User: The target is a GRAM domain-containing protein from Bacillales, and the binder is a nanobody. Residues are numbered sequentially along each chain.
Target sequence: MVVSLEVGENFLVEKTPANLFKGLEAVGGHLTITDKRLIFKAHKLNIQGGTTEILFSDIASIDKASTLKIIPNRMIVKMKDGKEYKFVVYKRDKLVQLITDQLQ
Starting nanobody: QVQLQESGGGLVQPGGSLRLSCIASGRTSNSLLFGWFRQVPGKERTFVSGINWSFGSTYYVNSVKGRFTISRDRAKNTVYLQMNSLKPEDTAVYYCAAIDLVTEKAYWGQGTQVTVSS

In silico complex, binder last:
């Protein structure tokens, strides 16, 4: 579960705080962004597994969203297979831009 | 359920400072965002500042950025708003809110009056 980079892979953002929505919970953890993938690691050691990996090659698009239509703190990662990952993040615009740049 | 109690409002001259406090009781969780809103009579409440309870990231409207600082003390279940360089347009009732990030349900305090007058 430690982030191990592939040859030629570089960190863009390391361990930025985030929540990942899983069912009725906004699970707290850290998000790492490389030039190839997103890696979310939950704070809590849980039996469900605490790591979510999203390859950029599997992403269809990334959208911005807000809490209460006011607070610009959400991003939605839409997968090519139709699945969505919803995050609450710090510096949402910067993270969305970084990911969008990698999808091109 | 979360219950909120604000304090620290008052009358202050332009350029002055105030520190608002919001004490939370009941069930707090890492899925909460705490915020300050303000309301001028006859208008809707407007967002001022917010803080993610779990990781402490902060949000501000442009009109207060650089003048107001939101912070939290998790041990005391308290959120603060330090207001510096106050202007007459900051006059309002200030409300603390706790917002559930999943449901977006908001829990509100009773409000505290801030008046900035020469």
């Amino acid at each position: 579960m430690v982030v191990s980079l592939e040859v030629g892979e570089n960190f863009l953002v390391e361990k930025t705080p985030a929540n990942l929505f899983k069912g009725l919970e906004a699970v707290g953890g850290h998000l790492t962004i490389t030039d190839k993938r997103l890696i979310f690691k939950a704070h809590k050691l849980n039996i469900q597994g605490g790591t979510t990996e999203i390859l950029f090659s599997d992403i269809a698009s990334i959208d911005k969203a807000s809490t209460l239509k006011i607070i610009p703190n959400r991003m939605i990662v839409k997968m090519k297979d139709g699945k969505e990952y919803k995050f609450v993040v710090y510096k949402r615009d910067k993270l969305v831009q970084l990911i969008t740049d990698q999808l091109q | 359920q979360v219950q909120l109690q604000e304090s620290g409002g008052g009358l202050v001259q332009p350029g002055g400072s105030l520190r608002l406090s919001c004490i939370a009781s009941g069930r707090t969780s890492n899925s909460l965002l705490f915020g300050w809103f303000r309301q001028v009579p006859g208008k809707e409440r407007t967002f001022v500042s917010g803080i993610n309870w779990s990781f402490g990231s902060t949000y501000y409207v442009n009109s207060v950025k650089g003048r107001f600082t939101i912070s939290r003390d998790r041990a005391k279940n308290t959120v603060y708003l330090q207001m510096n360089s106050l202007k007459p347009e900051d006059t309002a009732v200030y409300y603390c809110a706790a917002i559930d990030l999943v449901t977006e349900k908001a829990y509100w305090g009773q409000g505290t009056q801030v008046t900035v007058s020469s």
The structures are computed models, and any gain, loss or standstill reported here is likewise a computational estimate, not a measurement. The first round makes two replacements in CDR3, L101E + E104W. What do the original residues do?

Expert: The binder's L101 lies against the target's A26 and V88, and its backbone hydrogen-bonds to R74. The binder's E104 rests on T67, L68 and R74, and its side chain hydrogen-bonds to the backbone of L68. The double replacement is predicted to bind far worse, so the starting design remains the incumbent. Neither new side chain has a reliable modelled position, so no new contacts can be read. A likely reason is that E101 puts a charge where a greasy side chain met A26 and V88, though the pair can't be separated here.

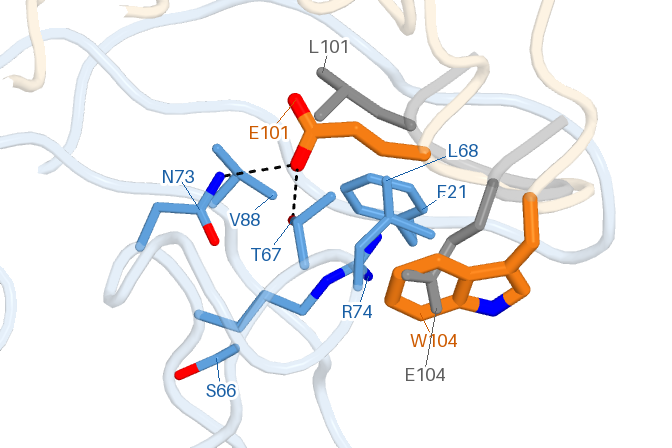
L101E + E104W, with the old side chains in gray, the new ones in orange and the target's F21, S66, T67, L68, N73, R74 and V88 in blue. These views use one predicted model apiece and draw its polar contacts as dashes; the text follows the consensus of the predictions, so the two can differ.

User: Next is S57G, in CDR2. What does the serine contribute?

Expert: The binder's S57 sits against the target's Y90. Removing its side chain comes out ahead in the prediction, and S57G becomes the incumbent. G57 has only slight contact with Y90, while the binder's F55 nearby now also reaches V89. Perhaps the smaller residue lets F55 settle more favorably.

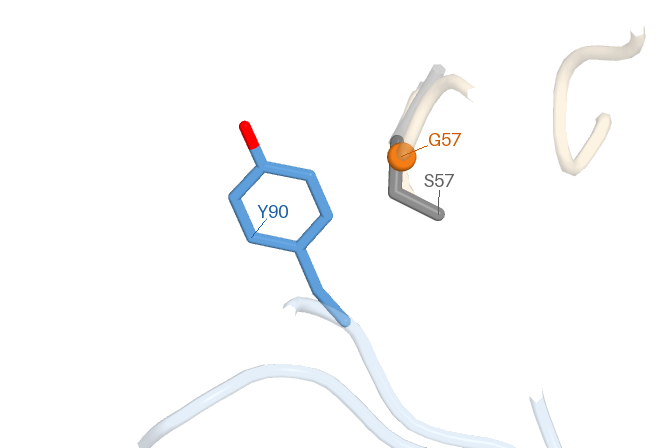
S57G beside the target's Y90.

User: Now S31A, in CDR1. What is at stake there?

Expert: The side chain of the binder's S31 hydrogen-bonds to the backbone of the target's A26. Alanine can't make that bond, yet the replacement is computed to be neutral, and the incumbent stays. A31 keeps only a faint contact with A26. The bond may be worth little in this setting.

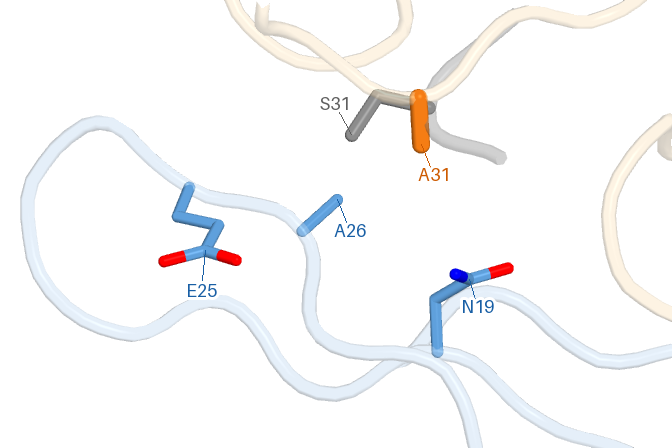
S31A near the target's N19, E25 and A26.

User: What if S31A comes together with a larger CDR3 side chain, as S31A + L101F?

Expert: In the incumbent, S31 has that same bond to A26, while the binder's L101 touches the target's V88 and bonds through its backbone to R74. The pair is predicted to bind worse and is dropped. A31 has no lasting contact. F101 keeps the backbone bond and spreads over N19, F21, A26, T67 and V88, and the binder's E104 gains a salt bridge with R74. More contacts with a worse result is something the contact list doesn't explain. Since S31A alone was neutral, suspicion falls on the bulkier ring, but this round doesn't isolate it.

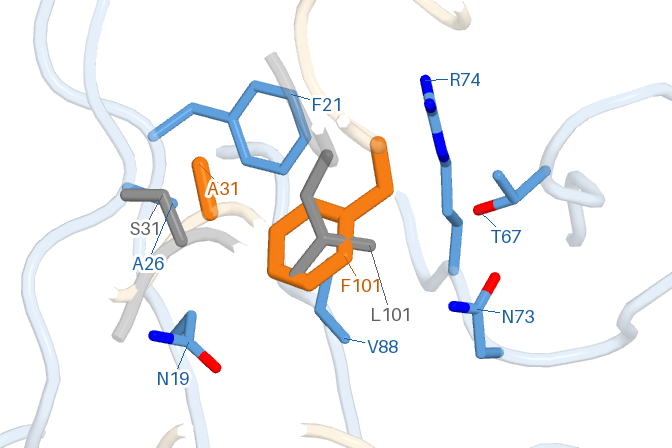
S31A + L101F with the target's N19, F21, A26, T67, N73, R74 and V88.

User: F55Y adds just a hydroxyl to a CDR2 ring. What does F55 touch?

Expert: The binder's F55 is buried among the target's P17, A18, V88, V89 and Y90. F55Y is computed to be unfavorable, so the phenylalanine stays. Y55 still meets P17 but otherwise moves to G28, G29 and H43, with a side-chain hydrogen bond to the backbone of G28. The binder's Y59 gains V89 and E104 gains a salt bridge with R74, but L33 loses I71. The polar hydroxyl probably suits this mostly greasy pocket poorly, and its new bond doesn't make up the difference.

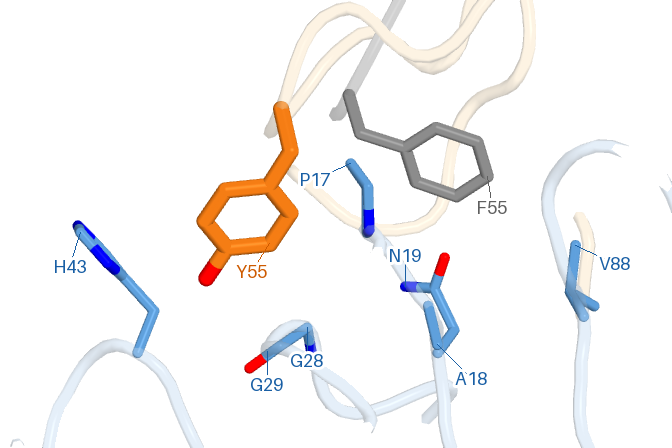
F55Y with the target's P17, A18, N19, G28, G29, H43 and V88.

User: Y59G, also in CDR2, removes a whole side chain. What would be lost?

Expert: The binder's Y59 lies on the target's I71 and N73, and its side chain hydrogen-bonds to the backbone of V89. Y59G comes out behind in the prediction, and the incumbent stands. G59 has only a trace of contact with Y90. The neighbors shift too: F37 now touches I70 and I71, F47 loses I70, and F55 trades P17 and A18 for G28. Glycine has no ring to cover I71 and N73, which probably accounts for much of the loss.

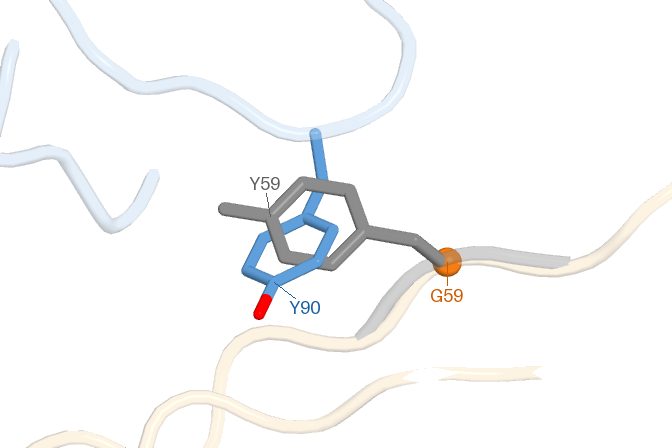
Y59G near the target's Y90, with the old binder laid onto the new pose.

User: Back in CDR3, E104L swaps a charge for a greasy side chain of similar size. What does E104 do in the incumbent?

Expert: The binder's E104 touches the target's T67 and L68, and its side chain hydrogen-bonds to the backbone of L68. The replacement is predicted to bind worse and isn't kept. The model gives L104 no dependable position. Leucine has no polar group with which to replace that hydrogen bond, a plausible reason for the drop.

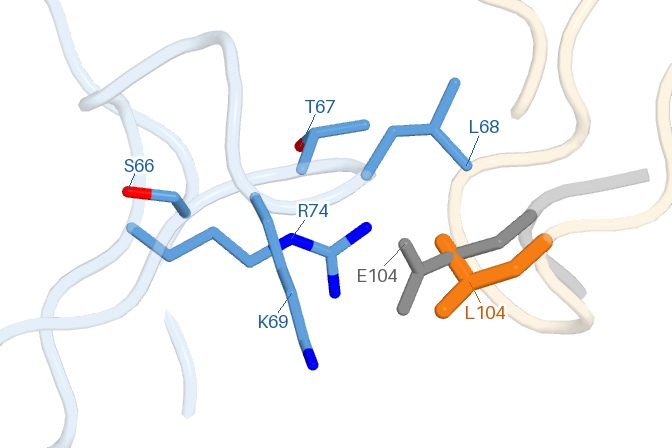
E104L with the target's S66, T67, L68, K69 and R74.

User: The incumbent has G57, which hardly meets the target's Y90. Would G57T do better by filling the space?

Expert: T57 does fill it, touching the target's P17 and Y90, but the replacement is computed to be unfavorable and G57 is retained. Around it, the binder's F55 gives up V89 for G28, L33 loses I71, and E104 gains contact with R74. The added bulk seems to cost F55 some of its placement, which fits the earlier gain from S57G.

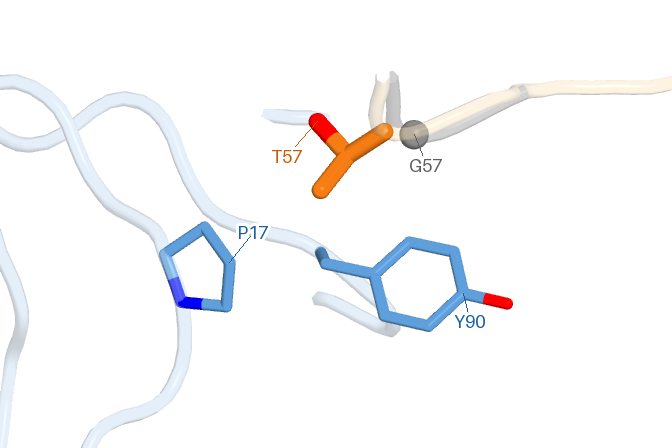
G57T with the target's P17 and Y90.

User: Next comes a CDR3 pair, D100Y + K105E. Do these residues touch the target?

Expert: Neither the binder's D100 nor its K105 has a steady contact. Even so, the pair is predicted to bind far better and becomes the incumbent. Y100 and E105 don't hold the target either. What changes is nearby: the binder's V102 reaches F21, and E104 now touches R74 and forms a salt bridge with it. The effect may be indirect, through the loop's shape or charge, but the contacts don't settle it, and credit can't be divided between the two.

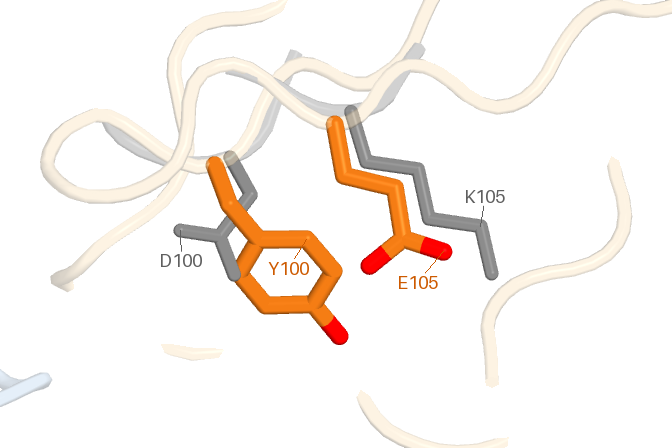
D100Y + K105E, where no target residue is close enough to be drawn.

User: From that incumbent, N52D + L101F changes CDR2 and CDR3 together. What are the old contacts?

Expert: The binder's N52 hydrogen-bonds to the target's N19. L101 lies on F21, A26 and V88, with its backbone bonded to R74. The pair comes out far behind in the prediction, so both original residues stay. D52 only grazes N19 and V88. F101 keeps F21, V88 and the backbone bond but loses A26. Elsewhere, N30 loses its backbone bond to N19, V102 loses A26, and E104 loses its packing against R74. Asparagine's neutral amide may suit N19 better than a charged group, though the shares of blame remain unknown.

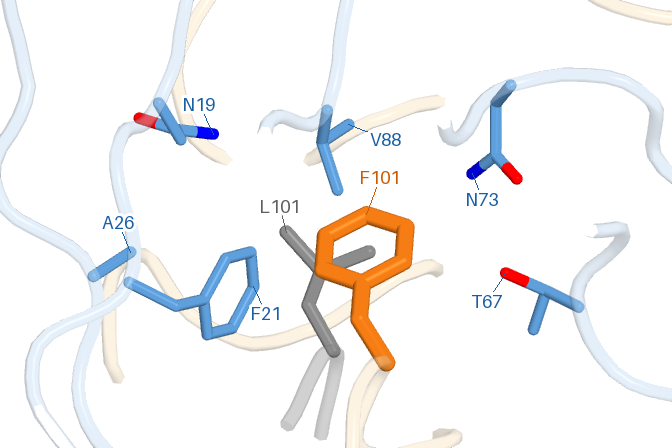
The L101F part of N52D + L101F, with the target's N19, F21, A26, T67, N73 and V88.

User: Y59H puts a different ring at position 59. What does it have to replace?

Expert: As before, Y59 covers the target's I71 and N73 and bonds through its side chain to the backbone of V89. Y59H is computed to be favorable and is carried forward. H59 keeps I71 and N73 but loses the bond to V89, so the listed contacts don't explain the gain. They do suggest that a smaller, polar aromatic ring can serve here, where bare glycine did not.

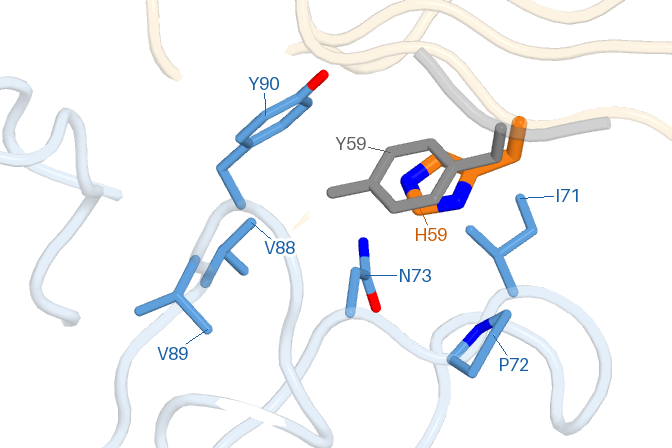
Y59H with the target's I71, P72, N73, V88, V89 and Y90.

User: Now N30I, in CDR1. Does N30 use its side chain?

Expert: Its listed contact is a hydrogen bond from the binder's backbone to the target's N19. N30I is predicted to bind worse, and the incumbent is unchanged. I30 makes only light contact with N19, E25, A26 and G28, and the backbone bond is gone. A greasy side chain with so little burial probably gains nothing to offset that loss.

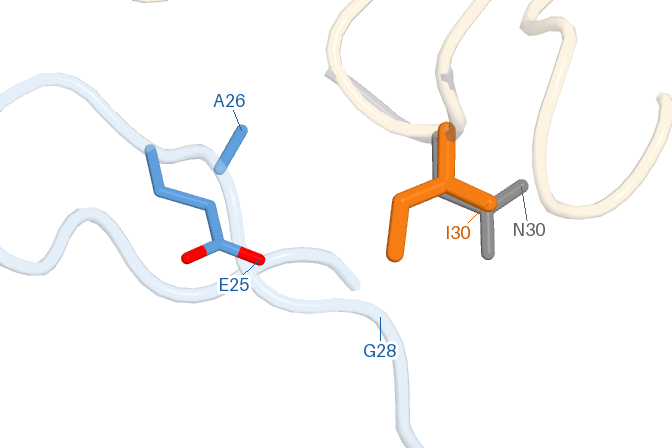
N30I with the target's E25, A26 and G28.

User: N52Y + E104T tests two polar positions at once. What do they hold?

Expert: The binder's N52 bonds to the target's N19. E104 touches T67 and L68, bonds through its side chain to the backbone of L68, and forms a salt bridge with R74. The double replacement is computed to be strongly unfavorable and is discarded. Y52 reaches V88 and hydrogen-bonds to N73 instead, while T104 has only weak contact with L68 and R74. The binder's F55 also loses V88 and V89. Threonine carries no charge to pair with R74, a likely part of the penalty, but the two changes aren't separated.

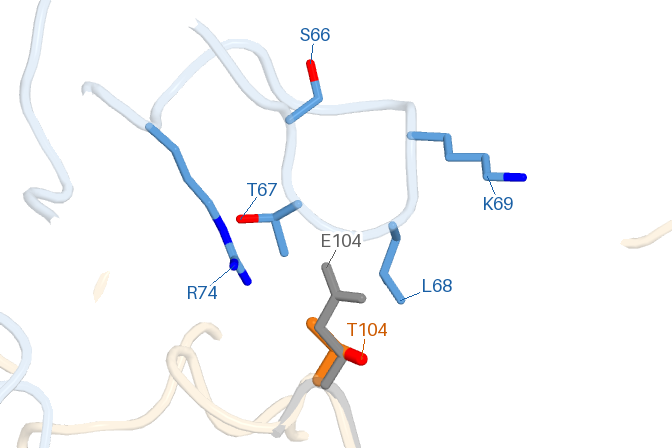
The E104T part of N52Y + E104T, with the target's S66, T67, L68, K69 and R74.

User: S31R + L33R places two arginines in CDR1. What is there now?

Expert: The binder's S31 touches the target's A26 and bonds through its side chain to that residue's backbone, while L33 rests on I71. The arginine pair is predicted to bind far worse, and the incumbent holds. Neither arginine can be placed with assurance. A long, charged side chain is a poor substitute for leucine against I71, which may explain part of the fall.

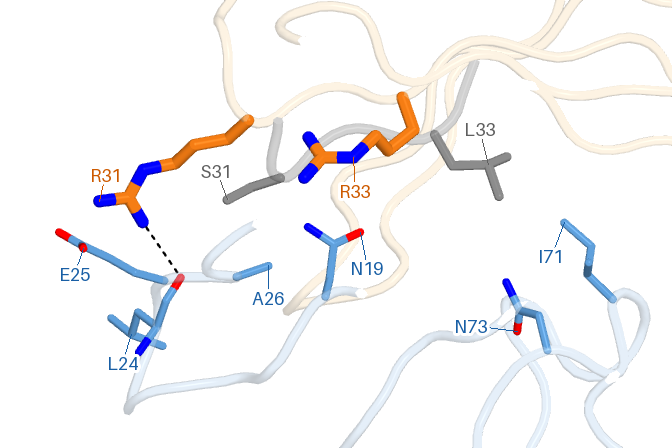
S31R + L33R with the target's N19, L24, E25, A26, I71 and N73.

User: L101I is a subtle change: same atoms, different branching. What does L101 contact?

Expert: The binder's L101 touches the target's F21, A26 and V88, and its backbone bonds to R74. Despite the similarity, L101I falls far behind in the prediction, and leucine stays. I101 keeps F21, A26 and the backbone bond but loses V88. The different side-chain shape may fit less well, although one lost contact hardly accounts for so large a drop.

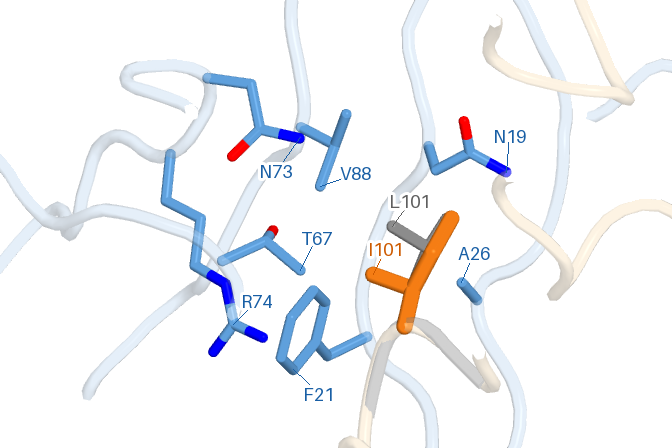
L101I with the target's N19, F21, A26, T67, N73, R74 and V88.

User: N52S tests position 52 by itself. Can serine stand in?

Expert: N52 offers the target's N19 a hydrogen bond; serine is also polar, but shorter. The replacement is computed to be unfavorable, so N52 remains. S52 has only marginal contact with N19, probably because it doesn't reach far enough.

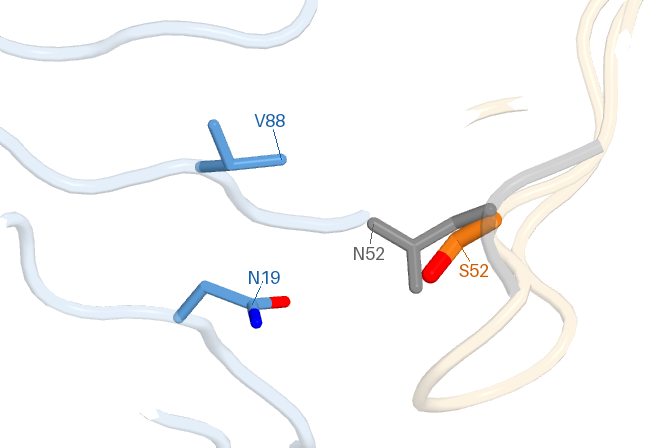
N52S with the target's N19 and V88.

User: And F55V, which keeps position 55 greasy but removes the ring?

Expert: The binder's F55 covers the target's P17, A18, V88, V89 and Y90. F55V comes out behind in the prediction and is rejected. V55 keeps P17 and Y90 and adds G28, but loses the rest. The binder's S54 gains a hydrogen bond to N19, while N30 loses its backbone bond there and L33 loses I71. Valine is simply smaller and probably covers too little of this surface.

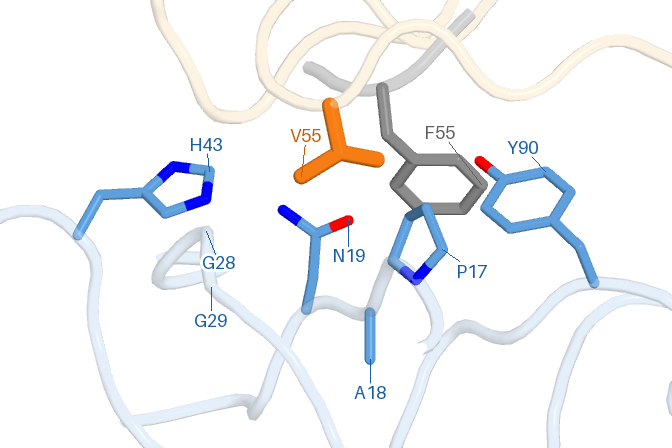
F55V with the target's P17, A18, N19, G28, G29, H43 and Y90.

User: Those are all the rounds. Which design is best?

Expert: The incumbent from Y59H finishes best. It carries S57G, D100Y + K105E and Y59H, and is predicted to bind far better than the starting design.
Final nanobody: QVQLQESGGGLVQPGGSLRLSCIASGRTSNSLLFGWFRQVPGKERTFVSGINWSFGGTHYVNSVKGRFTISRDRAKNTVYLQMNSLKPEDTAVYYCAAIYLVTEEAYWGQGTQVTVSS

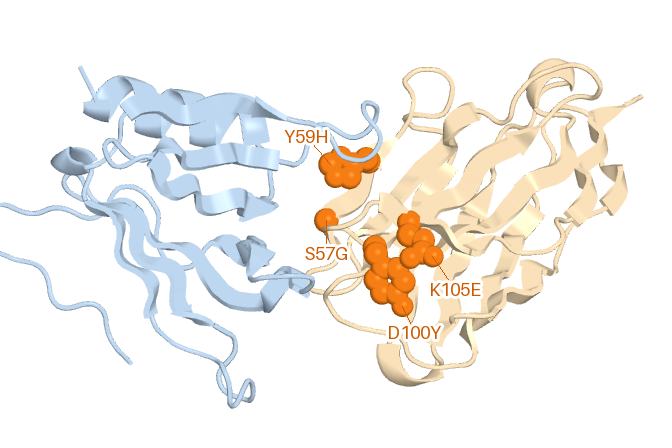
The whole final complex, with the target in pale blue, the binder in pale orange and the side chains that differ from the start as orange spheres.

User: What does this target want from a binder?

Expert: The predictions favor a greasy core with a few well-placed polar contacts. At the binder's position 55, they favor phenylalanine, which covers the target's P17, A18, V88, V89 and Y90; both tyrosine and valine fare worse. At 101, they favor leucine against F21, A26 and V88. Isoleucine alone is strongly disfavored, while phenylalanine and glutamate fail only in company, so their own costs are less certain.

At 104, glutamate is favored for L68's backbone and R74. Leucine alone does worse; threonine and tryptophan lose within pairs. At 52, asparagine suits N19: serine alone is worse, and aspartate and tyrosine fail in combinations. At 59, an aromatic ring over I71 and N73 helps, with histidine ahead of tyrosine and glycine behind it. At 57, glycine is preferred to serine and threonine, so avoid bulk beside F55.

In CDR1, N30 is worth keeping over isoleucine. S31 tolerated alanine in an early round, but arginines at 31 and 33 together are strongly disfavored; L33 suits I71. The binder's F47, I99 and V102 also supply greasy contacts, but were never varied. Finally, Y100 and E105 help as a pair without touching the target, so residues beyond the contact surface deserve attention too.